# A nanobody against a bacterial ferritin-like protein

The starting design was a 118-residue nanobody, set with all three CDR loops against a largely helical face of a bacterial ferritin-like domain-containing protein. All structures and binding outcomes here came from computation, and none was measured. Residues are numbered sequentially along each chain, without antibody numbering.

Target sequence: MLRPLPGSEPARVLGLLDAFQAAEWAGAEAIGRWIVACADVRLRGGLRVIRARDRRHAALAEARLRSLGGVPGARPSRDLAALCGVVADPGVSDRSKLALLLGRLPAGEDARLGELVRGAQGDAETQALLETIVDDERASLRWLRRMRDALEREGA

Starting nanobody: QVQLVESGGGLVRPGGSLRLSCAASGSTDDISSMGWYRQAPGKQRELVARIIMGEGEEYADSVKGRFTISRDNAKNAVYLQMNSLKPEDTAVYYCNAKNYSTGYQTYWGQGTQVTVSS

Co-folded model of the target and the binder:
């Protein structure tokens, strides 16, 4: 079993996995608080599914990180922490949460997901894991966009 | 350790306008939202308007179309342009700021009186 060394391609993969698992755990916790505050039954149901996906992705990325000899230690970026705080705030409307989340994730998320997969080049097992996660994340974003559009049509 | 100072309150006739200002000082780098709440005598404090993460705007239904919130990031200031004022808008207006980035923290100004008298 090979253990990655700092300052090489394996060290870069460790950093990507650590940052990703930290972001996914933080997002899942924020969504958990959103579920408690959410009044719309359809949105709440979908948020439960998305939270479960994000927790699974976080756990898989963390497990891969550990299997490569890494230790979880990253914190969410300032921007992600702020977004998570908004999402978790029961005083912020569902409409505002959706608008801010979708406005900040789709452009950055597509680029970030591509970078994650390319950053794992040379580590086929990590790359395959990230490609599966990309498909799940795209499905979650498509559903959130449809929910936003539905709420907009209903006079939200 | 954020200090908020409101200004611009006063007495105005119905139909008139006022512009409230709020300046933030201290550890302002992590402020994630800024806005205005108001409290009329005998009523609970209520949201009037806020800007979330520099772009998301929320307004109370009672002020939509009449009030406009704006922010000057360089000055860490937020403004409330209040048009078509009604006696029902009479209240103490409080500036509010929240930090979500490094822990949840909420800051309040001391308030500025707005009185709309017929």

In CDR2, the binder's Ile52 lay against the target's Val86, Val92 and Leu100. Binder Met53 covered target Ala82, Leu83, Val86 and Arg104, and its backbone hydrogen-bonded to that arginine. Binder Glu55 formed a salt bridge with the same arginine and leaned on target Leu100. Binder Arg50 hydrogen-bonded to the target's Gly91 backbone, and binder Glu58 to target Ser93 and Ser96.

In CDR3, the binder's Tyr100 rested on target Ala82, Gly85, Val86 and Asp89 and hydrogen-bonded to the aspartate, which also paired with binder Lys98. In CDR1, binder Asp30 made a salt bridge with target Arg78.

Each step mutated the binder and was compared with the incumbent, the best design up to that point.

## CDR2 and the hydrophobic patch

Step 1 introduced Glu55Ile, and predicted affinity decreased sharply. The glutamate had offered a carbon stem to target Leu100 and a negative charge to target Arg104. The variant had no reliable pose, but isoleucine cannot form a salt bridge, which suggested that hydrophobic surface alone was insufficient here.

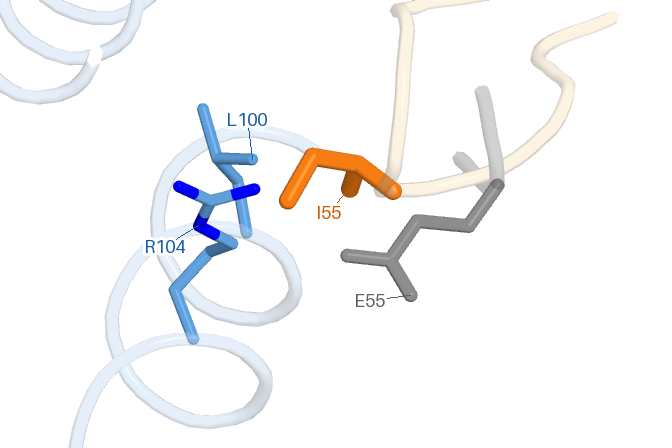
Glu55Ile beside target Leu100 and Arg104, with the old side chain gray, the new one orange and target residues blue. In every panel, a dashed line is a polar contact in that particular model; the text goes by what most predictions agree on, which may be fewer bonds.

Step 2 combined Ile52Leu with Tyr100Ser, and the modelled interface deteriorated severely. No convincing binding mode emerged. Leucine only rearranged the branching at position 52, whereas serine removed the ring that had covered the target from Ala82 to Asp89. The lost ring was the likelier cause, though the step did not separate the two.

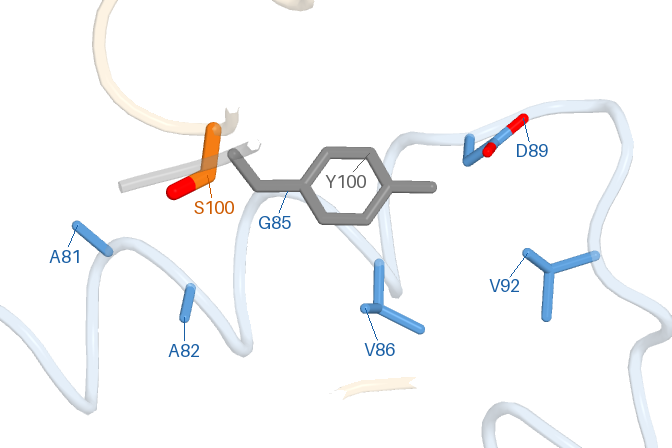
Tyr100Ser near target Ala82, Gly85, Val86 and Asp89.

With Ile52Leu and Thr106Asp in step 3, predicted affinity increased. Leu52 kept target Val92 and Leu100 but let go of Val86, and the salt bridge from binder Lys98 to target Asp89 disappeared. Position 106, in CDR3, had no lasting contact before or after. The contacts did not explain the gain, and neither mutation could claim it alone. Both entered the incumbent, and the tolerance of leucine pointed further toward Tyr100Ser as the trouble in step 2.

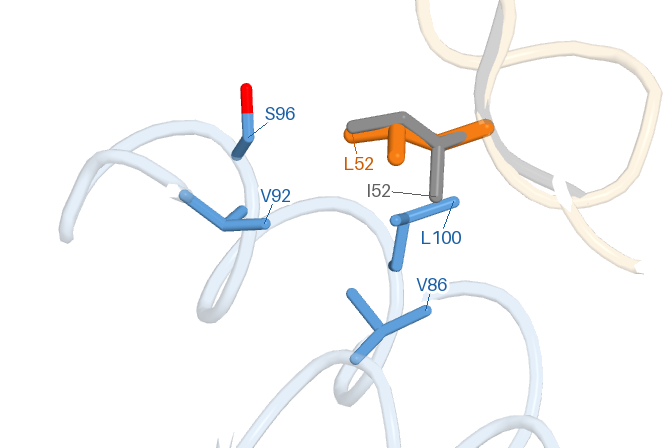
Ile52Leu among target Val86, Val92, Ser96 and Leu100.

## CDR1 and the polar rim

Asp29Ser, in step 4, left predicted affinity essentially unchanged. The aspartate had only grazed target Arg78, and the serine made no persistent contact. An acid near an arginine evidently need not contribute much, and the incumbent stayed.

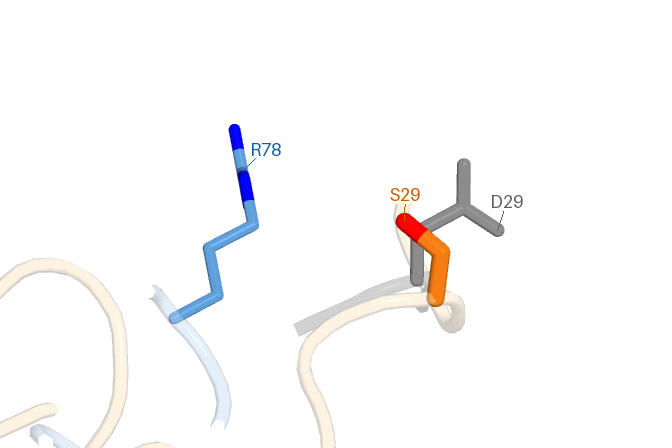
Asp29Ser near target Arg78.

Step 5 paired Asp30His with Arg50Leu and was far inferior by the score. Asp30 had held the salt bridge to target Arg78, while Arg50 had hydrogen-bonded to the target's Gly91 backbone and lain against Val92. A mostly neutral histidine is a poor partner for arginine, and a leucine side chain cannot donate a hydrogen bond. Either loss might explain why the variant could not be placed with confidence.

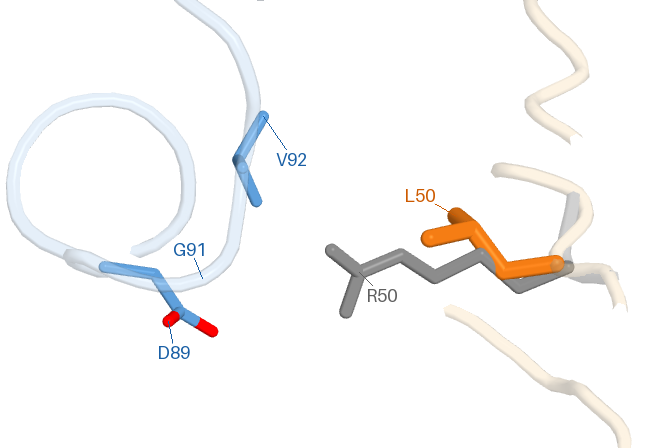
Arg50Leu, overlaid on the earlier design's pose, near target Asp89, Gly91 and Val92.

Asp30Asn and Ser101Ala, made together in step 6, were expected to reduce affinity. Asn30 still reached target Arg78, but through a hydrogen bond in place of the salt bridge. In CDR3, Ser101 had rested against that arginine, whereas alanine only brushed it and the target's Ala81 and Ala82. Binder Glu58 also lost its hydrogen bond to target Ser96. A weaker hold on the arginine was a plausible cause, and both mutations were dropped.

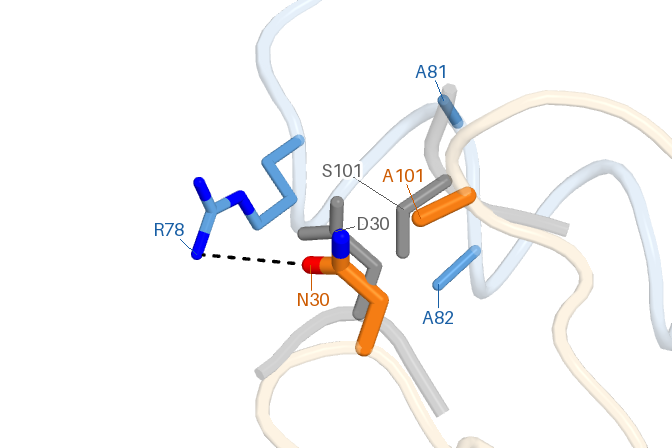
Ser101Ala and Asp30Asn beside target Arg78, Ala81 and Ala82.

## The helical face beneath CDR2 and CDR3

In step 7, Met53Leu improved the modelled interface. Leucine retained the methionine's contacts with target Ala82, Leu83, Val86 and Arg104, including the backbone hydrogen bond, and added target Leu100. Its compact, less flexible side chain probably fitted this nonpolar surface more closely. Here the gain belonged to a single mutation, and Leu53 joined the incumbent.

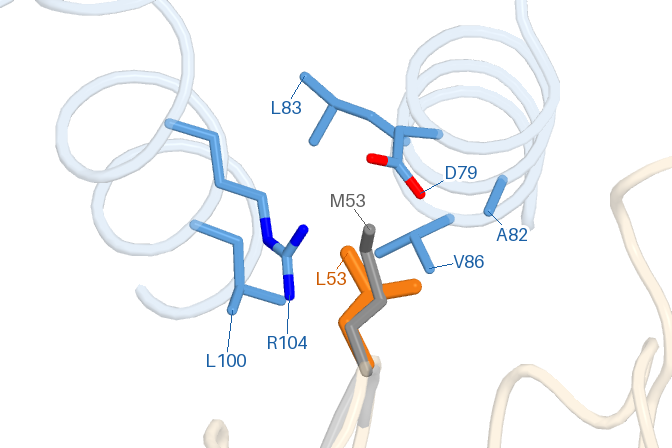
Met53Leu among target Ala82, Leu83, Val86, Leu100 and Arg104.

Tyr100Asp followed in step 8 and was expected to reduce affinity greatly. The tyrosine had spread over target Ala82, Gly85 and Val86 and hydrogen-bonded to Asp89. Aspartate would cover little of that surface and bring a negative charge toward another. The variant found no dependable pose, which supported a need for the tyrosine.

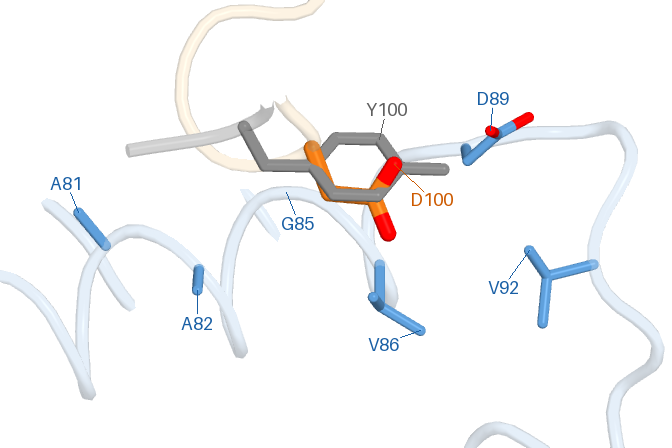
Tyr100Asp, overlaid on the earlier design's pose, near target Ala82, Gly85, Val86 and Asp89.

Step 9 brought Asp29His and Lys98Arg, and the result was about level by the score. His29 skimmed target Arg78 much as the aspartate had. Arg98 formed a salt bridge with target Asp89, which the incumbent's lysine scarcely reached. The bridge brought no net benefit, perhaps because ion pairs compete with water, and neither mutation was kept.

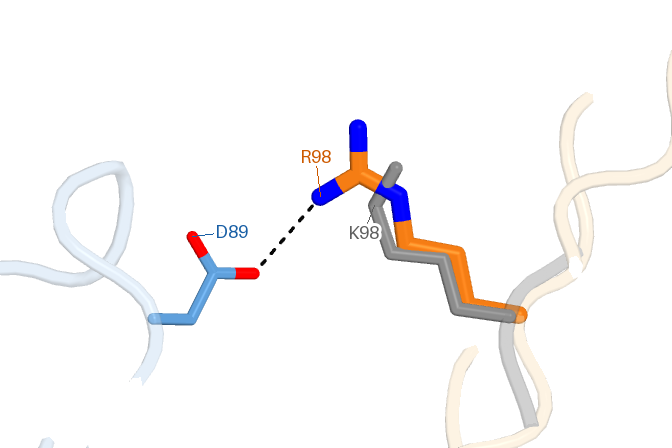
Lys98Arg beside target Asp89.

Predicted affinity decreased steeply in step 10, with Leu53Ile and Ser101Tyr. No trustworthy pose remained to inspect. Isoleucine branches nearer the backbone and may have spoiled the fit of Leu53 between the target's helices. Alternatively, tyrosine may have been too large where Ser101 had lightly touched target Arg78, Ala81 and Ala82.

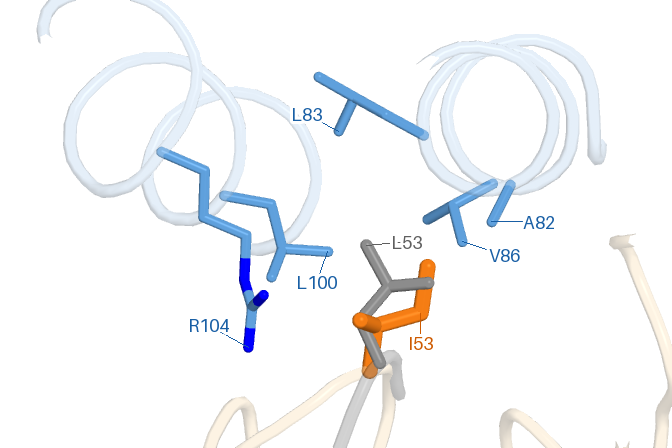
Leu53Ile among target Ala82, Leu83, Val86, Leu100 and Arg104.

Step 11, Glu58Ser with Tyr100Lys, was also far inferior by the score. Glu58 had hydrogen-bonded to the target's Ser93, both backbone and side chain, and to Ser96, while lying against Val92. Serine was probably too short to do the same. Lysine might in principle pair with target Asp89, but lacked the tyrosine's flat face. The binding mode was uncertain, and the blame could not be divided.

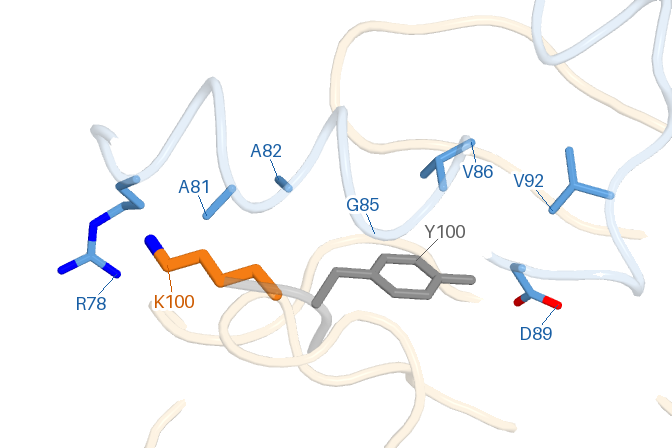
Tyr100Lys, overlaid on the earlier design's pose, near target Ala82, Gly85, Val86 and Asp89.

## The surface around target Leu100

Leu53Tyr and Gly56Arg came in step 12, and the modelled interface deteriorated drastically. Tyrosine may have overfilled the space that suited Leu53. Gly56 had hardly met target Leu100, and arginine would add bulk and positive charge near the target's Arg95, Lys97 and Arg104. Without a credible pose, both explanations remained conjecture.

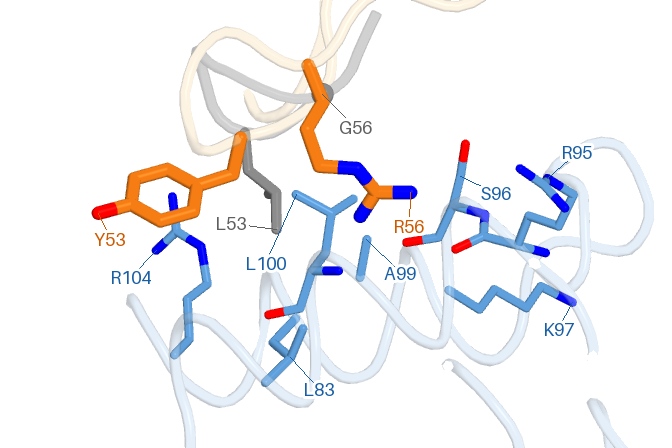
Leu53Tyr and Gly56Arg, overlaid on the earlier design's pose, near target Leu83, Arg95, Lys97, Leu100 and Arg104.

Step 13 tested Asp29Leu with Leu52Phe, and predicted affinity decreased by a wide margin. Leu29 gave up only a faint contact with target Arg78. Phe52 kept target Val92 and Leu100 and added Ser96, but the neighboring binder Leu53 lost target Ala82, Leu83 and Val86. The larger ring appeared to gain its contact by levering that neighbor off the helix.

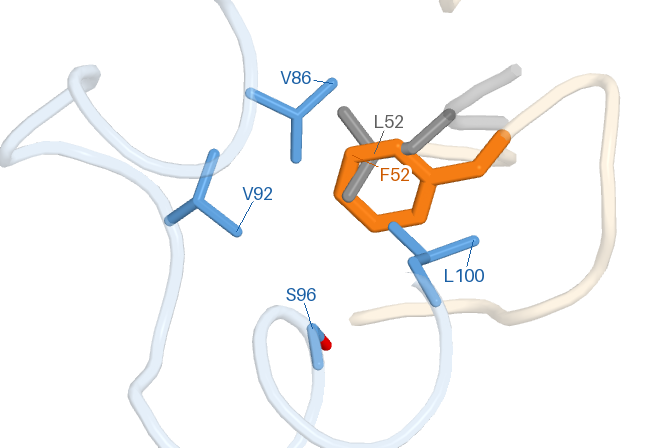
Leu52Phe among target Val86, Val92, Ser96 and Leu100.

The pair Thr28Val and Gly56Val, in step 14, was expected to enhance affinity. Position 28, in CDR1, stayed out of steady contact. Val56 settled onto target Ser96, Ala99 and Leu100, a surface that glycine had left nearly uncovered. Binder Glu55 now also lay against target Arg104, although Leu53 lost its backbone hydrogen bond to it. The new packing at position 56 was the probable source of the gain, without being isolated, and both valines were carried forward.

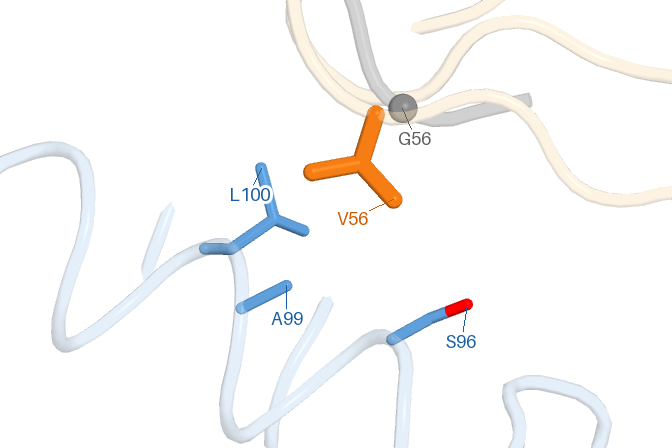
Gly56Val beside target Ser96, Ala99 and Leu100.

## The Arg78 edge and the central pocket

Step 15 applied Asp29Ser to this new incumbent, with no appreciable change in predicted affinity. Here Asp29 had made a backbone hydrogen bond with target Arg78, which faded to a glancing contact with serine. Binder Glu55 also stopped packing against target Arg104. Neither contact seemed decisive, and Asp29 was retained.

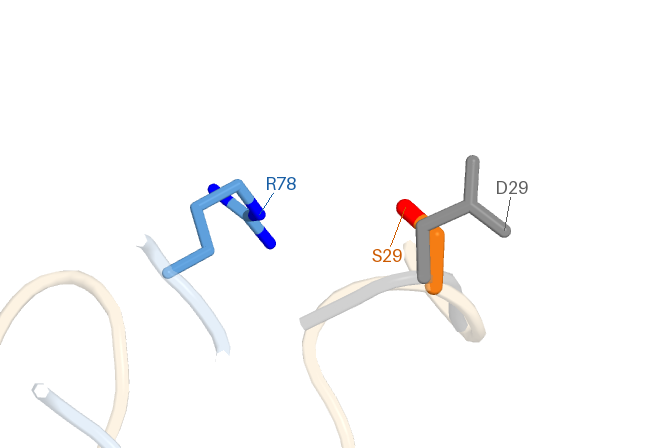
Asp29Ser beside target Arg78.

Leu52Met with Val56Leu made step 16 inferior by the score. Met52 touched the same target residues as leucine, Val92 and Leu100, while Leu56 kept Ser96 and Leu100 but lost Ala99. Binder Leu53 regained its backbone hydrogen bond to target Arg104, but binder Glu58 lost its own bond to the target's Ser93 backbone. The longer side chains may have shifted the loop out of its closest fit.

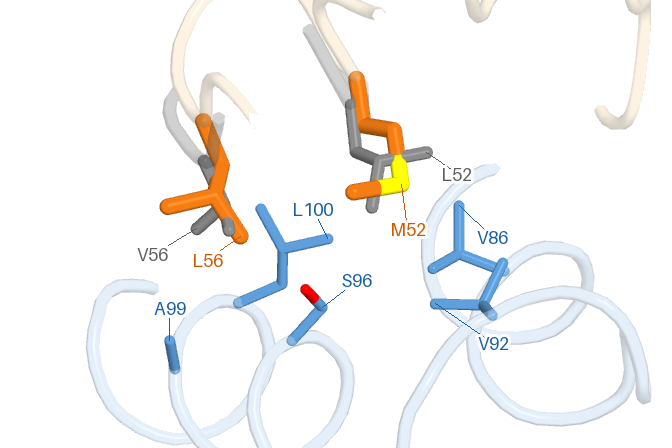
Leu52Met and Val56Leu near target Val92, Ser96, Ala99 and Leu100.

In step 17, Asp30Met and Ser32Arg decreased predicted affinity. Methionine abandoned the salt bridge to target Arg78 and found no stable contact. Where Ser32 had just brushed target Ala82, arginine packed against it and formed a salt bridge with target Asp79, but also came close to the like-charged Arg78. That repulsion and the missing acid apparently outweighed the new bridge.

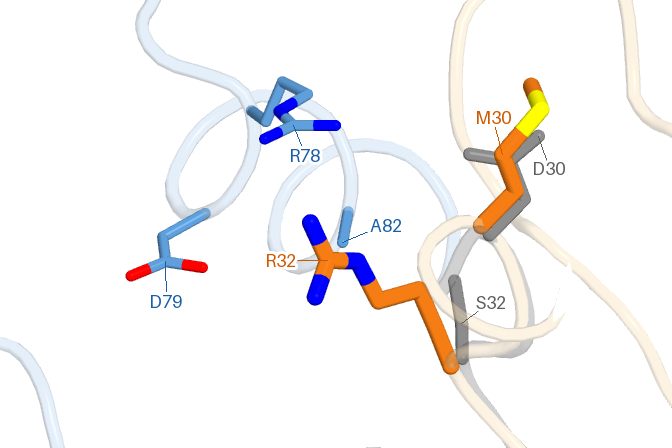
Ser32Arg and Asp30Met near target Arg78, Asp79 and Ala82.

Step 18 joined Leu52Glu to Tyr100Leu, and the modelled interface deteriorated severely. Glutamate would put a charge against the target's nonpolar Val92 and Leu100. Leucine at binder position 100 would remain hydrophobic but lack the ring and the hydroxyl that had reached target Asp89. Either could account for the absence of a well-defined pose, and the incumbent stood.

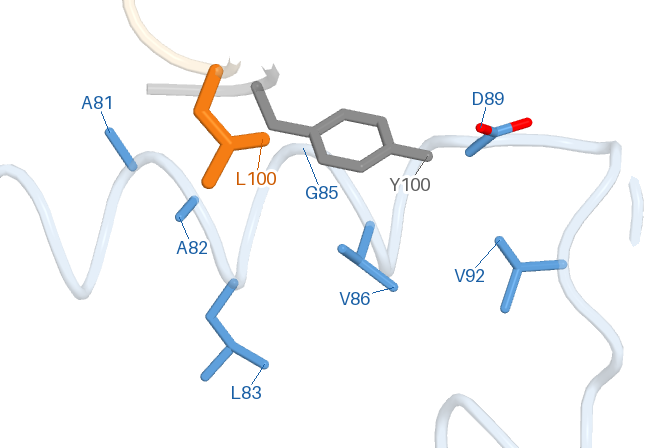
Tyr100Leu, overlaid on the earlier design's pose, near target Ala82, Gly85, Val86 and Asp89.

## The interface as a whole

The best design came from step 14 and carried Thr28Val, Ile52Leu, Met53Leu, Gly56Val and Thr106Asp. It was far superior to the start by the score, and its interface was predicted with confidence.

Final nanobody: QVQLVESGGGLVRPGGSLRLSCAASGSVDDISSMGWYRQAPGKQRELVARILLGEVEEYADSVKGRFTISRDNAKNAVYLQMNSLKPEDTAVYYCNAKNYSTGYQDYWGQGTQVTVSS

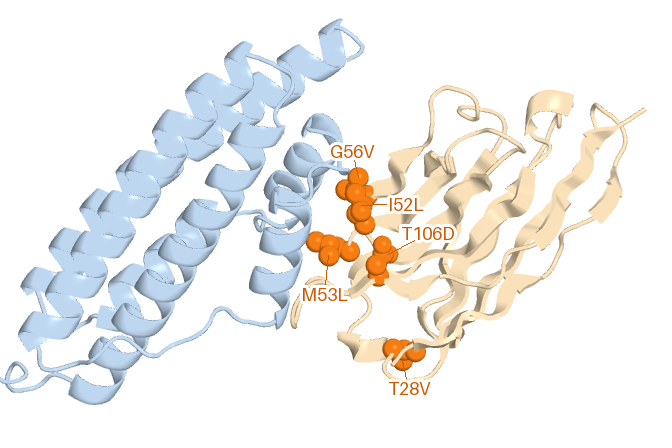
The final complex, with the target pale blue, the binder pale orange and side chains that differ from the start as orange spheres.

The predictions favored compact aliphatic side chains in CDR2: leucine at 52 on target Val92 and Leu100, leucine at 53 across target Ala82, Leu83, Val86 and Leu100, and valine at 56 on target Ser96, Ala99 and Leu100. In CDR3 they favored tyrosine at 100, covering the helix and hydrogen-bonding to target Asp89.

Around this core, they favored keeping binder Glu55 opposite target Arg104 and binder Asp30 opposite target Arg78. Binder Arg50 and Glu58, which bonded to the target's loop at Gly91 and Ser93, also looked worth preserving, though neither was tested alone. Position 29 tolerated serine or histidine, and a salt bridge from position 98 seemed dispensable.

The predictions disfavored removing the paired acids or replacing Tyr100. With less certainty, since these mutations came in pairs, they also argued against aromatic bulk at 52 or 53, charge on the hydrophobic patch, and added positive charge beside the target's arginines.